A nanobody against an Hpt domain protein from Micrococcaceae

The starting design was a nanobody of 122 residues, modelled against an Hpt domain-containing protein from Micrococcaceae. All structures and binding effects described here came from computation, and none was measured.

Target sequence: MPEEALFDPQIIHTLAANLGNKALAYRFLSDYLDLLPRRKSRIIDALGDRDPEVAMDAILSLKITSAMVGAQDAENRCRILQSLVTQGNLGTAALEATALGNSIDALAADAQQILTFHDLLSPGGG

Starting nanobody: QVQLQESGGGLVQAGGSLRLSCAKSGRPVSLLIVGWFRQAPGKEREFVAAILLSLGLTNYADSVKGRFTILRDKGMNTAYLQMNSLEPEDTAVYYCAAVAEDDPDKTTFNFWGQGTQVTVSS

Predicted starting complex, target first:
């Protein structure tokens, strides 16, 4: 059965290389985690309000940041949502946003564990 | 109470290899992070390697990168440390340490083994 991790652990190393700074990569991941509830709510609320312009902005914000931290499942779900909103299929988009919300909880748990691991090792002379 | 016990230490010639294992017993709790530390005579205990068990993410001290590998030990729900290309400077007492998934404070390693001696001769 095909099943993939919500995070690729190597992606944090790739982000560090792209930013030229390991500490900035982990700070970006921390910010990503902190903003997930708001980004999720923006998408759900915009689709509930049937506001495709606000929904598209919210979806793109989550898509781009998910790609940067290596959250491929979230990025892919955002791509599906983007297509549905572009087609005007806001009802189906709202259902897909609920599925994304469930995936986000698992993603947040993984991100928190990565941050916990990093923080544990940093003060002792990382 | 979670208890950790190291094994696999001993005397080895320079260039040789050893594998250290960490056995977990006592309270049946899942570990989140396992780390290996070492303390050479007259020196402070230093970090060697750690692994986030759920995701397999690893971190190594610069002095051991490329020579040591930390891997999950599925049978013991801990980790082992494969040490290759050993040098006399690796001589130390090696400790495994852990953070449990249910620890209220995950900013420090809360469980420690008693240590195993690794001696690398010329």
């Amino acid at each position: 059965m095909p099943e993939e991790a919500l995070f690729d652990p190597q992606i944090i190393h790739t982000l560090a290389a792209n930013l030229g700074n390991k500490a900035l990569a982990y700070r970006f991941l921390s910010d990503y985690l902190d903003l997930l509830p708001r980004r999720k709510s923006r998408i759900i609320d915009a689709l509930g309000d049937r506001d495709p312009e606000v929904a598209m902005d919210a979806i793109l914000s989550l898509k781009i940041t998910s790609a940067m931290v290596g959250a491929q499942d979230a990025e892919n779900r955002c791509r599906i949502l983007q297509s549905l909103v572009t087609q005007g299929n806001l009802g189906t988009a709202a259902l897909e946003a609920t599925a994304l919300g469930n995936s986000i909880d698992a993603l947040a748990a993984d991100a928190q564990q990565i941050l916990t691991f990093h923080d544990l090792l940093s003060p002792g002379g990382g | 109470q979670v208890q950790l016990q190291e094994s696999g230490g001993g005397l080895v010639q320079a260039g040789g290899s050893l594998r250290l294992s960490c056995a977990k017993s006592g309270r049946p709790v899942s570990l989140l992070i396992v780390g290996w530390f070492r303390q050479a005579p007259g020196k402070e205990r230093e970090f060697v390697a750690a692994i986030l068990l759920s995701l397999g993410l690893t971190n190594y001290a610069d002095s051991v990168k490329g020579r040591f590998t930390i891997l999950r030990d599925k049978g013991m729900n801990t980790a082992y440390l494969q040490m290759n290309s050993l040098e006399p400077e690796d001589t130390a007492v090696y400790y495994c340490a852990a953070v449990a998934e249910d620890d209220p404070d995950k900013t420090t390693f809360n469980f420690w083994g008693q240590g195993t001696q690794v001696t690398v001769s010329s």

Residues are numbered sequentially along each chain, without an antibody numbering scheme. The nanobody sat on a largely hydrophobic helical face of the target. From CDR2, Leu52, Leu55 and Leu57 gathered around target Ile114, and Ser54 hydrogen bonded to target Gln113. The binder's Ile33, Phe47, Ala50, Asn59, Val99 and Phe109 together covered the target's Phe117, Leu120 and Leu121. Each design was made from the best one so far, which we will call the template.

1. Changing Ile33 to Thr and Leu52 to Arg was predicted to hurt binding badly. Thr33, in CDR1, kept its contacts with target Phe117 and Leu120. Arg52 made a hydrogen bond to target Gln113 but gave up the leucine's packing on Ile114. Both mutations brought polar groups onto a greasy surface, which probably cost more than the new bond repaid. The starting design remained the template.

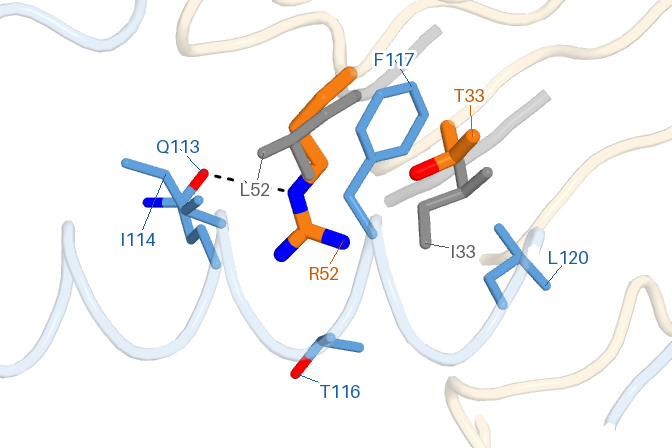
Leu52 to Arg and Ile33 to Thr near target Gln113, Ile114, Phe117 and Leu120, with old side chains gray, new ones orange and target residues blue. Dashes in these pictures mark polar contacts in a single prediction; the description keeps to bonds found in a majority of the models.

2. With Val29 to Ile, Ser54 to Arg and Leu55 to Ile, the design was predicted to perform better against the target than the template. Arg54 traded the serine's hydrogen bond for a salt bridge with target Asp110, a hydrogen bond to the backbone of Glu4 and packing on Ala5. Ile55 still lay against target Asp110 and Ile114, and position 29 made no lasting contact. A long, positive side chain plausibly suited this acidic corner, though it was not tested alone. All three mutations were carried forward.

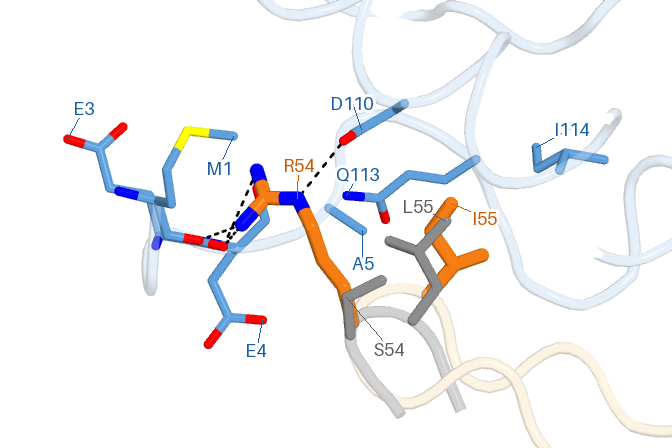
Leu55 to Ile and Ser54 to Arg beside target Glu4, Ala5, Asp110, Gln113 and Ile114.

3. After Leu57 to Ile and Thr108 to Lys, the modelled interface was plausibly more stable. In the template, Leu57 had touched target Ile12 and Phe117, whereas Ile57 lay against Pro9, Ile114 and Phe117. Arg54 also gained a hydrogen bond to the backbone of target Pro2. Position 108, in CDR3, only grazed target Leu120 before and after, so a closer fit of the branched isoleucine seemed the likelier explanation. This design became the template.

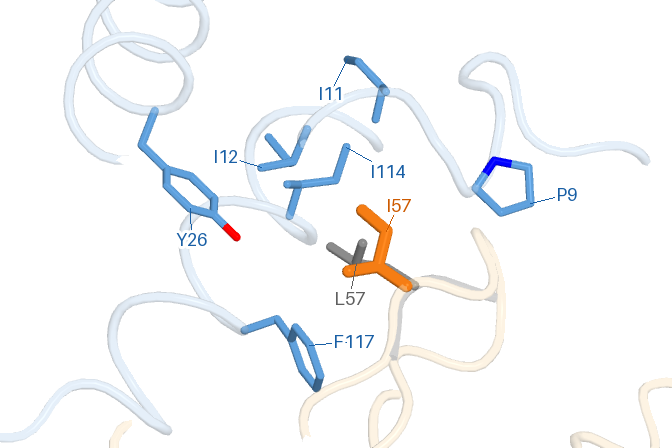
Leu57 to Ile among target Pro9, Ile12, Ile114 and Phe117.

4. With Ile57 to Trp and Thr58 to Val, the binder was predicted to grip the target far less well. Trp57 kept the isoleucine's partners and added target Ile12, while position 58 stayed marginal. However, Arg54 lost its hold on target Pro2, Glu4 and Ala5. The bulky ring may have nudged CDR2 away from the target's N-terminal loop, and neither mutation was kept.

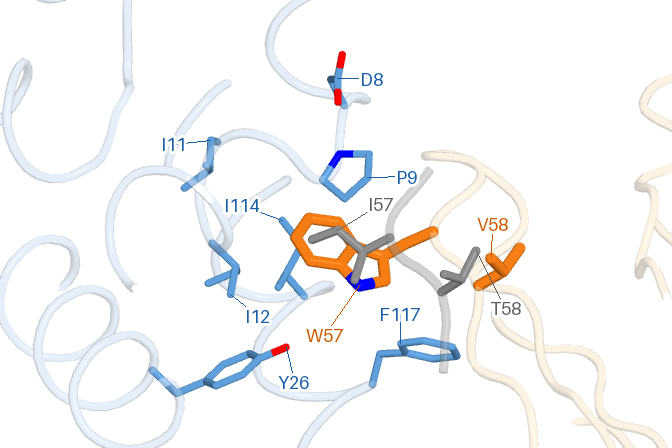
Ile57 to Trp and Thr58 to Val near target Pro9, Ile12, Ile114 and Phe117.

5. Upon mutating Arg54 to Val and Ile55 to Leu, the complex was expected to form much less readily. Valine, short and uncharged, merely brushed target Gln113, and the salt bridge to Asp110 and the backbone hydrogen bonds were gone. Leu55 kept most of the isoleucine's packing but missed target Phe7. The lost arginine looked like the greater cost, and the template stood.

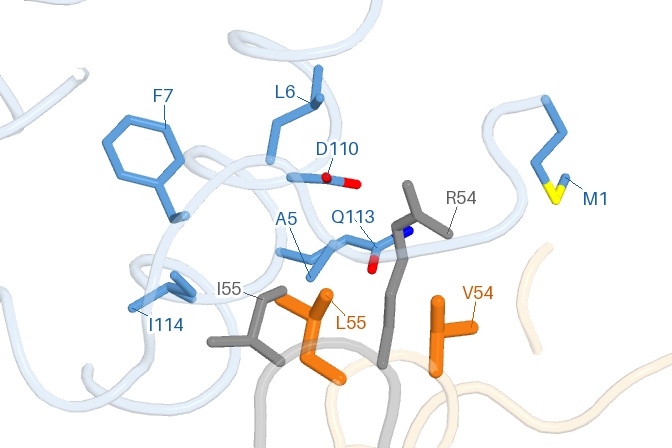
Ile55 to Leu and Arg54 to Val beside target Met1, Ala5, Phe7, Asp110 and Gln113.

6. For the binder carrying Leu52 to Thr and Ile55 to Phe, the computed association was strongly disfavored relative to the template. The original side chains had both rested on target Ile114, but this design could not be placed reliably, so its contacts could not explain the result. Shrinking one residue while enlarging its neighbor may have spoiled the loop's fit. Both mutations were dropped.

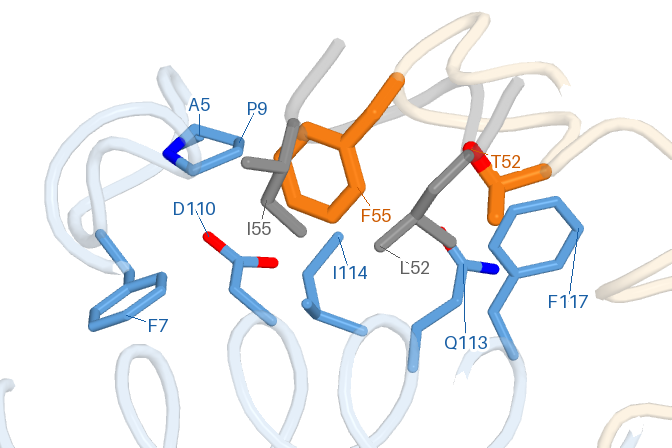
Ile55 to Phe and Leu52 to Thr with target Phe7, Asp110, Gln113, Ile114 and Phe117.

7. Changing Ile55 to Tyr and Ile57 to Glu was predicted to weaken binding sharply. Tyr55 hydrogen bonded to target Asp110 but left Ala5 and Phe7. Glu57 bonded to target His13 and Tyr26 but left Pro9 and Ile114, and Arg54 slipped from target Pro2 and Ala5. The new hydrogen bonds apparently did not make up for the lost hydrophobic fit, so the template was retained.

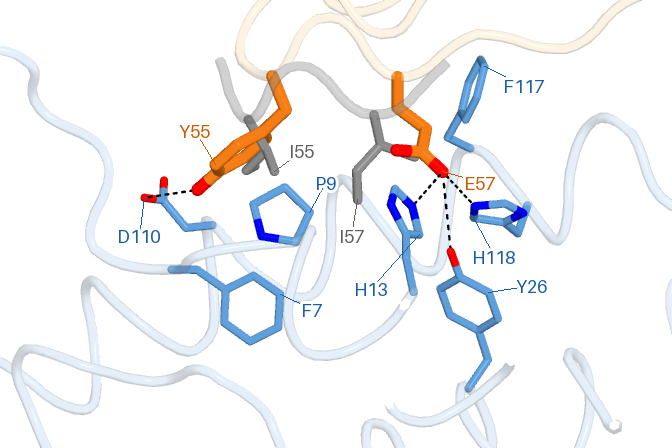
Ile55 to Tyr and Ile57 to Glu near target Pro9, His13, Tyr26, Asp110 and Phe117.

8. The form with Leu32 to Tyr and Ile57 to Val performed worse than the template in the prediction. Tyr32 still rested on target Gln113, and the smaller Val57 kept the isoleucine's partners. The differences lay elsewhere: Arg54 lost its bond to target Pro2 and its packing on Ala5 and Asp110, and binder Lys65 came near the like-charged target Lys22. A small shift in the pose may have been responsible, and the design was set aside.

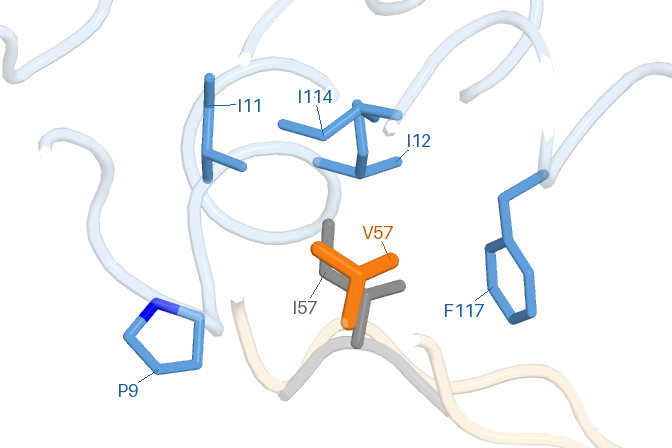
Ile57 to Val among target Pro9, Ile12, Ile114 and Phe117.

9. After Arg54 to Trp and Phe109 to Pro, the modelled interface was plausibly far less stable. No trustworthy pose emerged, so we could only reason from what had been removed. Tryptophan could not supply the arginine's charge opposite target Asp110, and proline lacked the aromatic ring that had covered target Leu120 and Leu121. Either loss might have sufficed, and the template stayed.

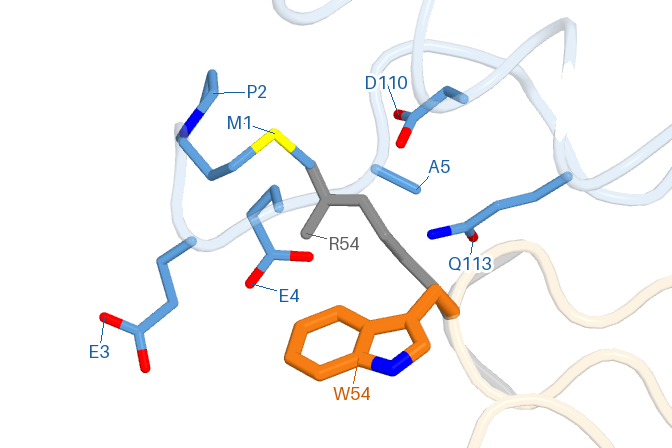
Arg54 to Trp, with the variant laid onto the earlier design's pose, near target Pro2, Glu3, Glu4, Ala5 and Asp110.

10. With Ile55 to Arg and Val99 to Ile, the binder was expected to hold the target much more weakly. Arg55 formed a salt bridge with target Asp110 and a hydrogen bond to the backbone of Phe7, and Ile99 packed more fully on target Leu120. Yet position 55 lost target Ile114 and Ala5, and Arg54 let go of target Pro2, Glu4 and Ala5. Adjacent arginines may have competed for the same acidic site. Neither mutation went forward.

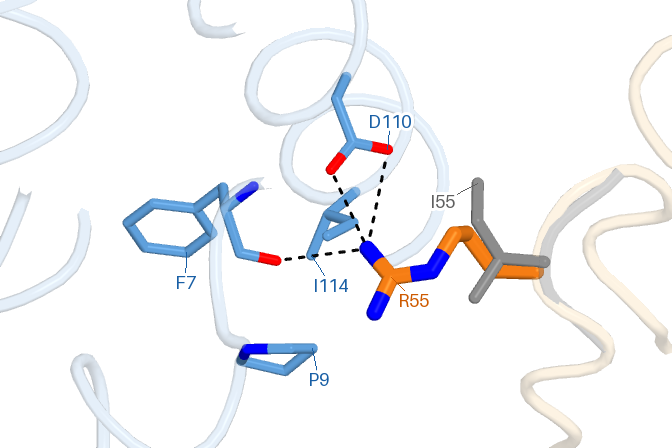
Ile55 to Arg, with the old binder laid onto the new pose, near target Phe7, Pro9, Asp110 and Ile114.

11. Upon mutating Leu32 to Met and Gly56 to Arg, the complex was predicted to form more readily. The flexible Met32 kept target Gln113 and reached on to Thr116. Arg56 packed against target Pro9, which the glycine had scarcely touched, and made no salt bridge. Each mutation seemed to extend the rim of the interface while sparing its center, though their shares could not be separated. This design became the template.

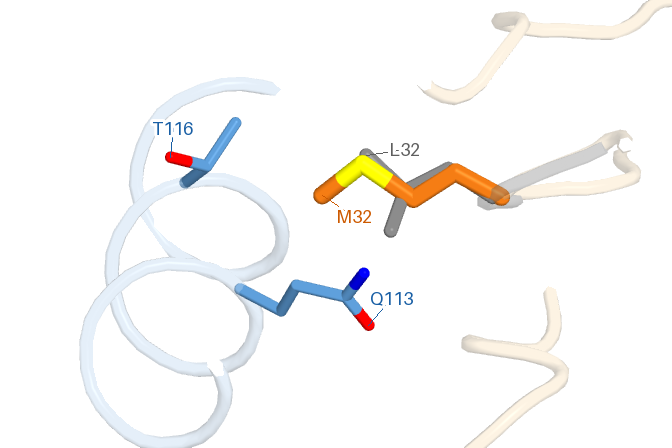
Leu32 to Met beside target Gln113 and Thr116.

12. For the binder carrying Arg54 to His and Ile55 to Asp, the predicted association was heavily disfavored. His54 made only glancing contacts where the arginine had bonded to target Asp110 and the backbone of Pro2, Glu3 and Glu4. Asp55 put a negative charge near target Asp110, and Arg56 came off target Pro9. An attraction had probably been exchanged for a repulsion, and the template was unchanged.

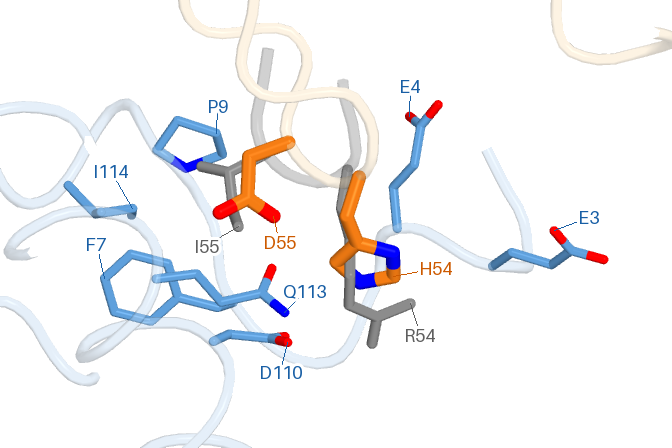
Arg54 to His and Ile55 to Asp near target Glu3, Glu4, Asp110, Gln113 and Ile114.

13. Changing Ile33 to Thr, Ile57 to Gln and Thr107 to Ala was computed to hurt binding greatly. Thr33 again kept its partners, and position 107 remained peripheral. Gln57 hydrogen bonded to target Tyr26 but lost Ile114, while Met32 left target Thr116 and Arg54 left target Glu4 and Ala5. As with glutamate, a polar residue at 57 seemed a poor cover for this hydrophobic patch, although Thr33 may have shared the blame. None was kept.

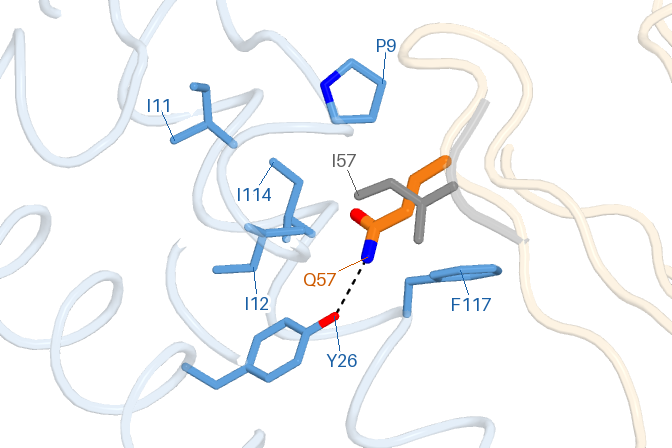
Ile57 to Gln near target Pro9, Tyr26, Ile114 and Phe117.

14. The form with Ile55 to Leu, Arg56 to Gly and Ile57 to Leu was predicted to do worse than the template. These mutations restored the starting residues, which lost the contacts with target Ala5, Phe7 and Pro9. Arg54 bonded to target Gln113 and released Met1, Pro2 and Glu4. This suggested that the arginine relied on its neighbors to reach the target's N-terminus, and the template stood.

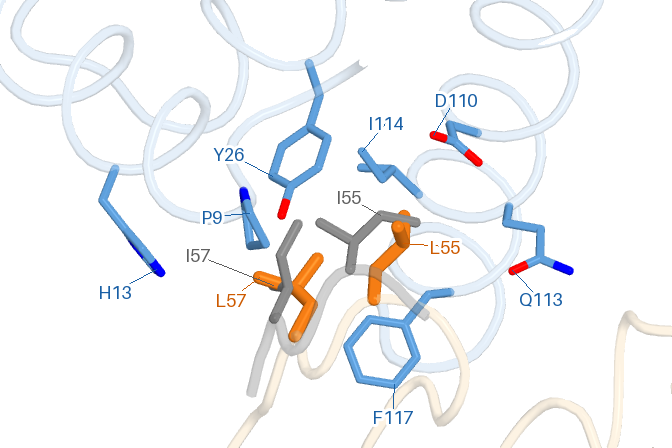
Ile55 to Leu and Ile57 to Leu near target Pro9, Asp110, Ile114 and Phe117.

15. After Ile55 to Leu and Asp103 to Ser, the computed interface was plausibly less stable. Position 103, in CDR3, had no persistent target contact in either form. Leu55 again missed target Phe7, and Arg54 lost its packing on target Met1, Ala5 and Asp110. The branching of isoleucine therefore seemed to matter, even against its isomer, though an indirect effect of Ser103 remained possible. The design was not adopted.

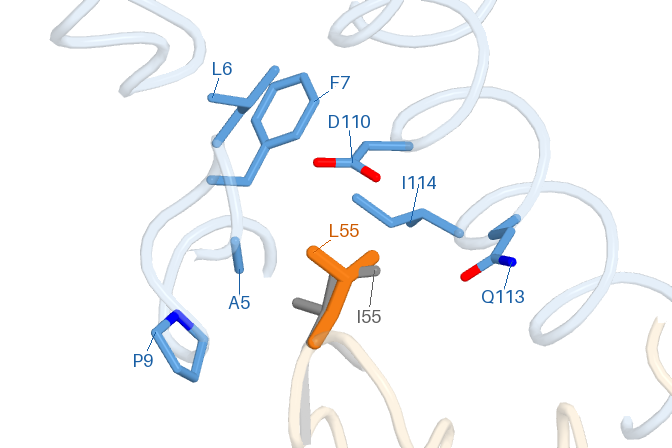
Ile55 to Leu among target Ala5, Phe7, Asp110 and Ile114.

16. With Ile51 to Phe and Arg54 to Asn, the binder was predicted to grip the target less well. Position 51 hardly met target Phe117 in either form. Asn54 only skimmed target Ala5 and Gln113, without the salt bridge or backbone bonds, and Ile55 exchanged target Phe7 for Gln113. Asparagine presumably lacked the reach and charge needed here, and the template was kept.

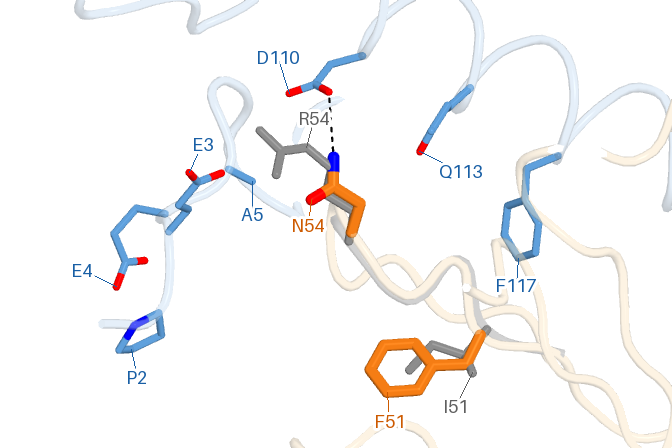
Arg54 to Asn and Ile51 to Phe near target Glu4, Ala5, Asp110, Gln113 and Phe117.

The best design overall was design 11, which had a confidently modelled interface and was predicted to bind far better than the start. It carried Ile29, Met32, Arg54, Ile55, Arg56, Ile57 and Lys108, and its Glu101 also hydrogen bonded to target Gln113.

Final nanobody: QVQLQESGGGLVQAGGSLRLSCAKSGRPISLMIVGWFRQAPGKEREFVAAILLRIRITNYADSVKGRFTILRDKGMNTAYLQMNSLEPEDTAVYYCAAVAEDDPDKTKFNFWGQGTQVTVSS

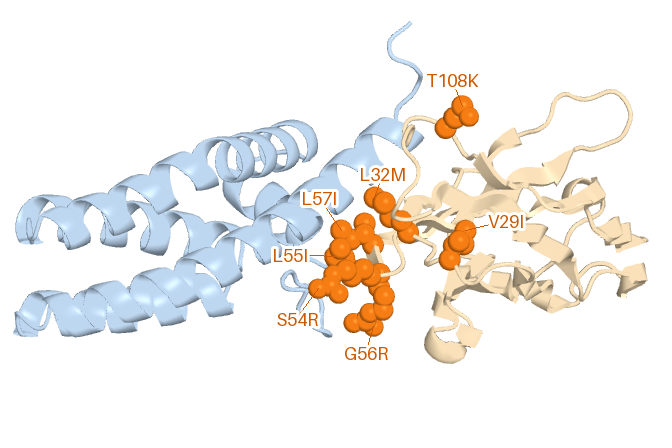
The whole final complex, with the target pale blue, the binder pale orange and the side chains that differ from the start as orange spheres.

For this target, the predictions favored a hydrophobic core over its Ile114, Phe117, Leu120 and Leu121, supplied chiefly by the binder's Ile33, Phe47, Leu52 and Phe109. They favored a long, positive side chain at 54, pairing with target Asp110 and bonding to the N-terminal backbone. Beside it they favored isoleucine at 55 and 57, against target Phe7, Pro9, Ile114 and Phe117, with Met32 and Arg56 extending the rim. Because mutations came in groups, each of these preferences was an inference. The predictions argued against replacing Arg54, against polar or charged residues at 33, 52, 55 and 57, and against aromatic bulk at 55 and 57. Designs that gained a hydrogen bond at the expense of packing on target Ile114 consistently fared worse.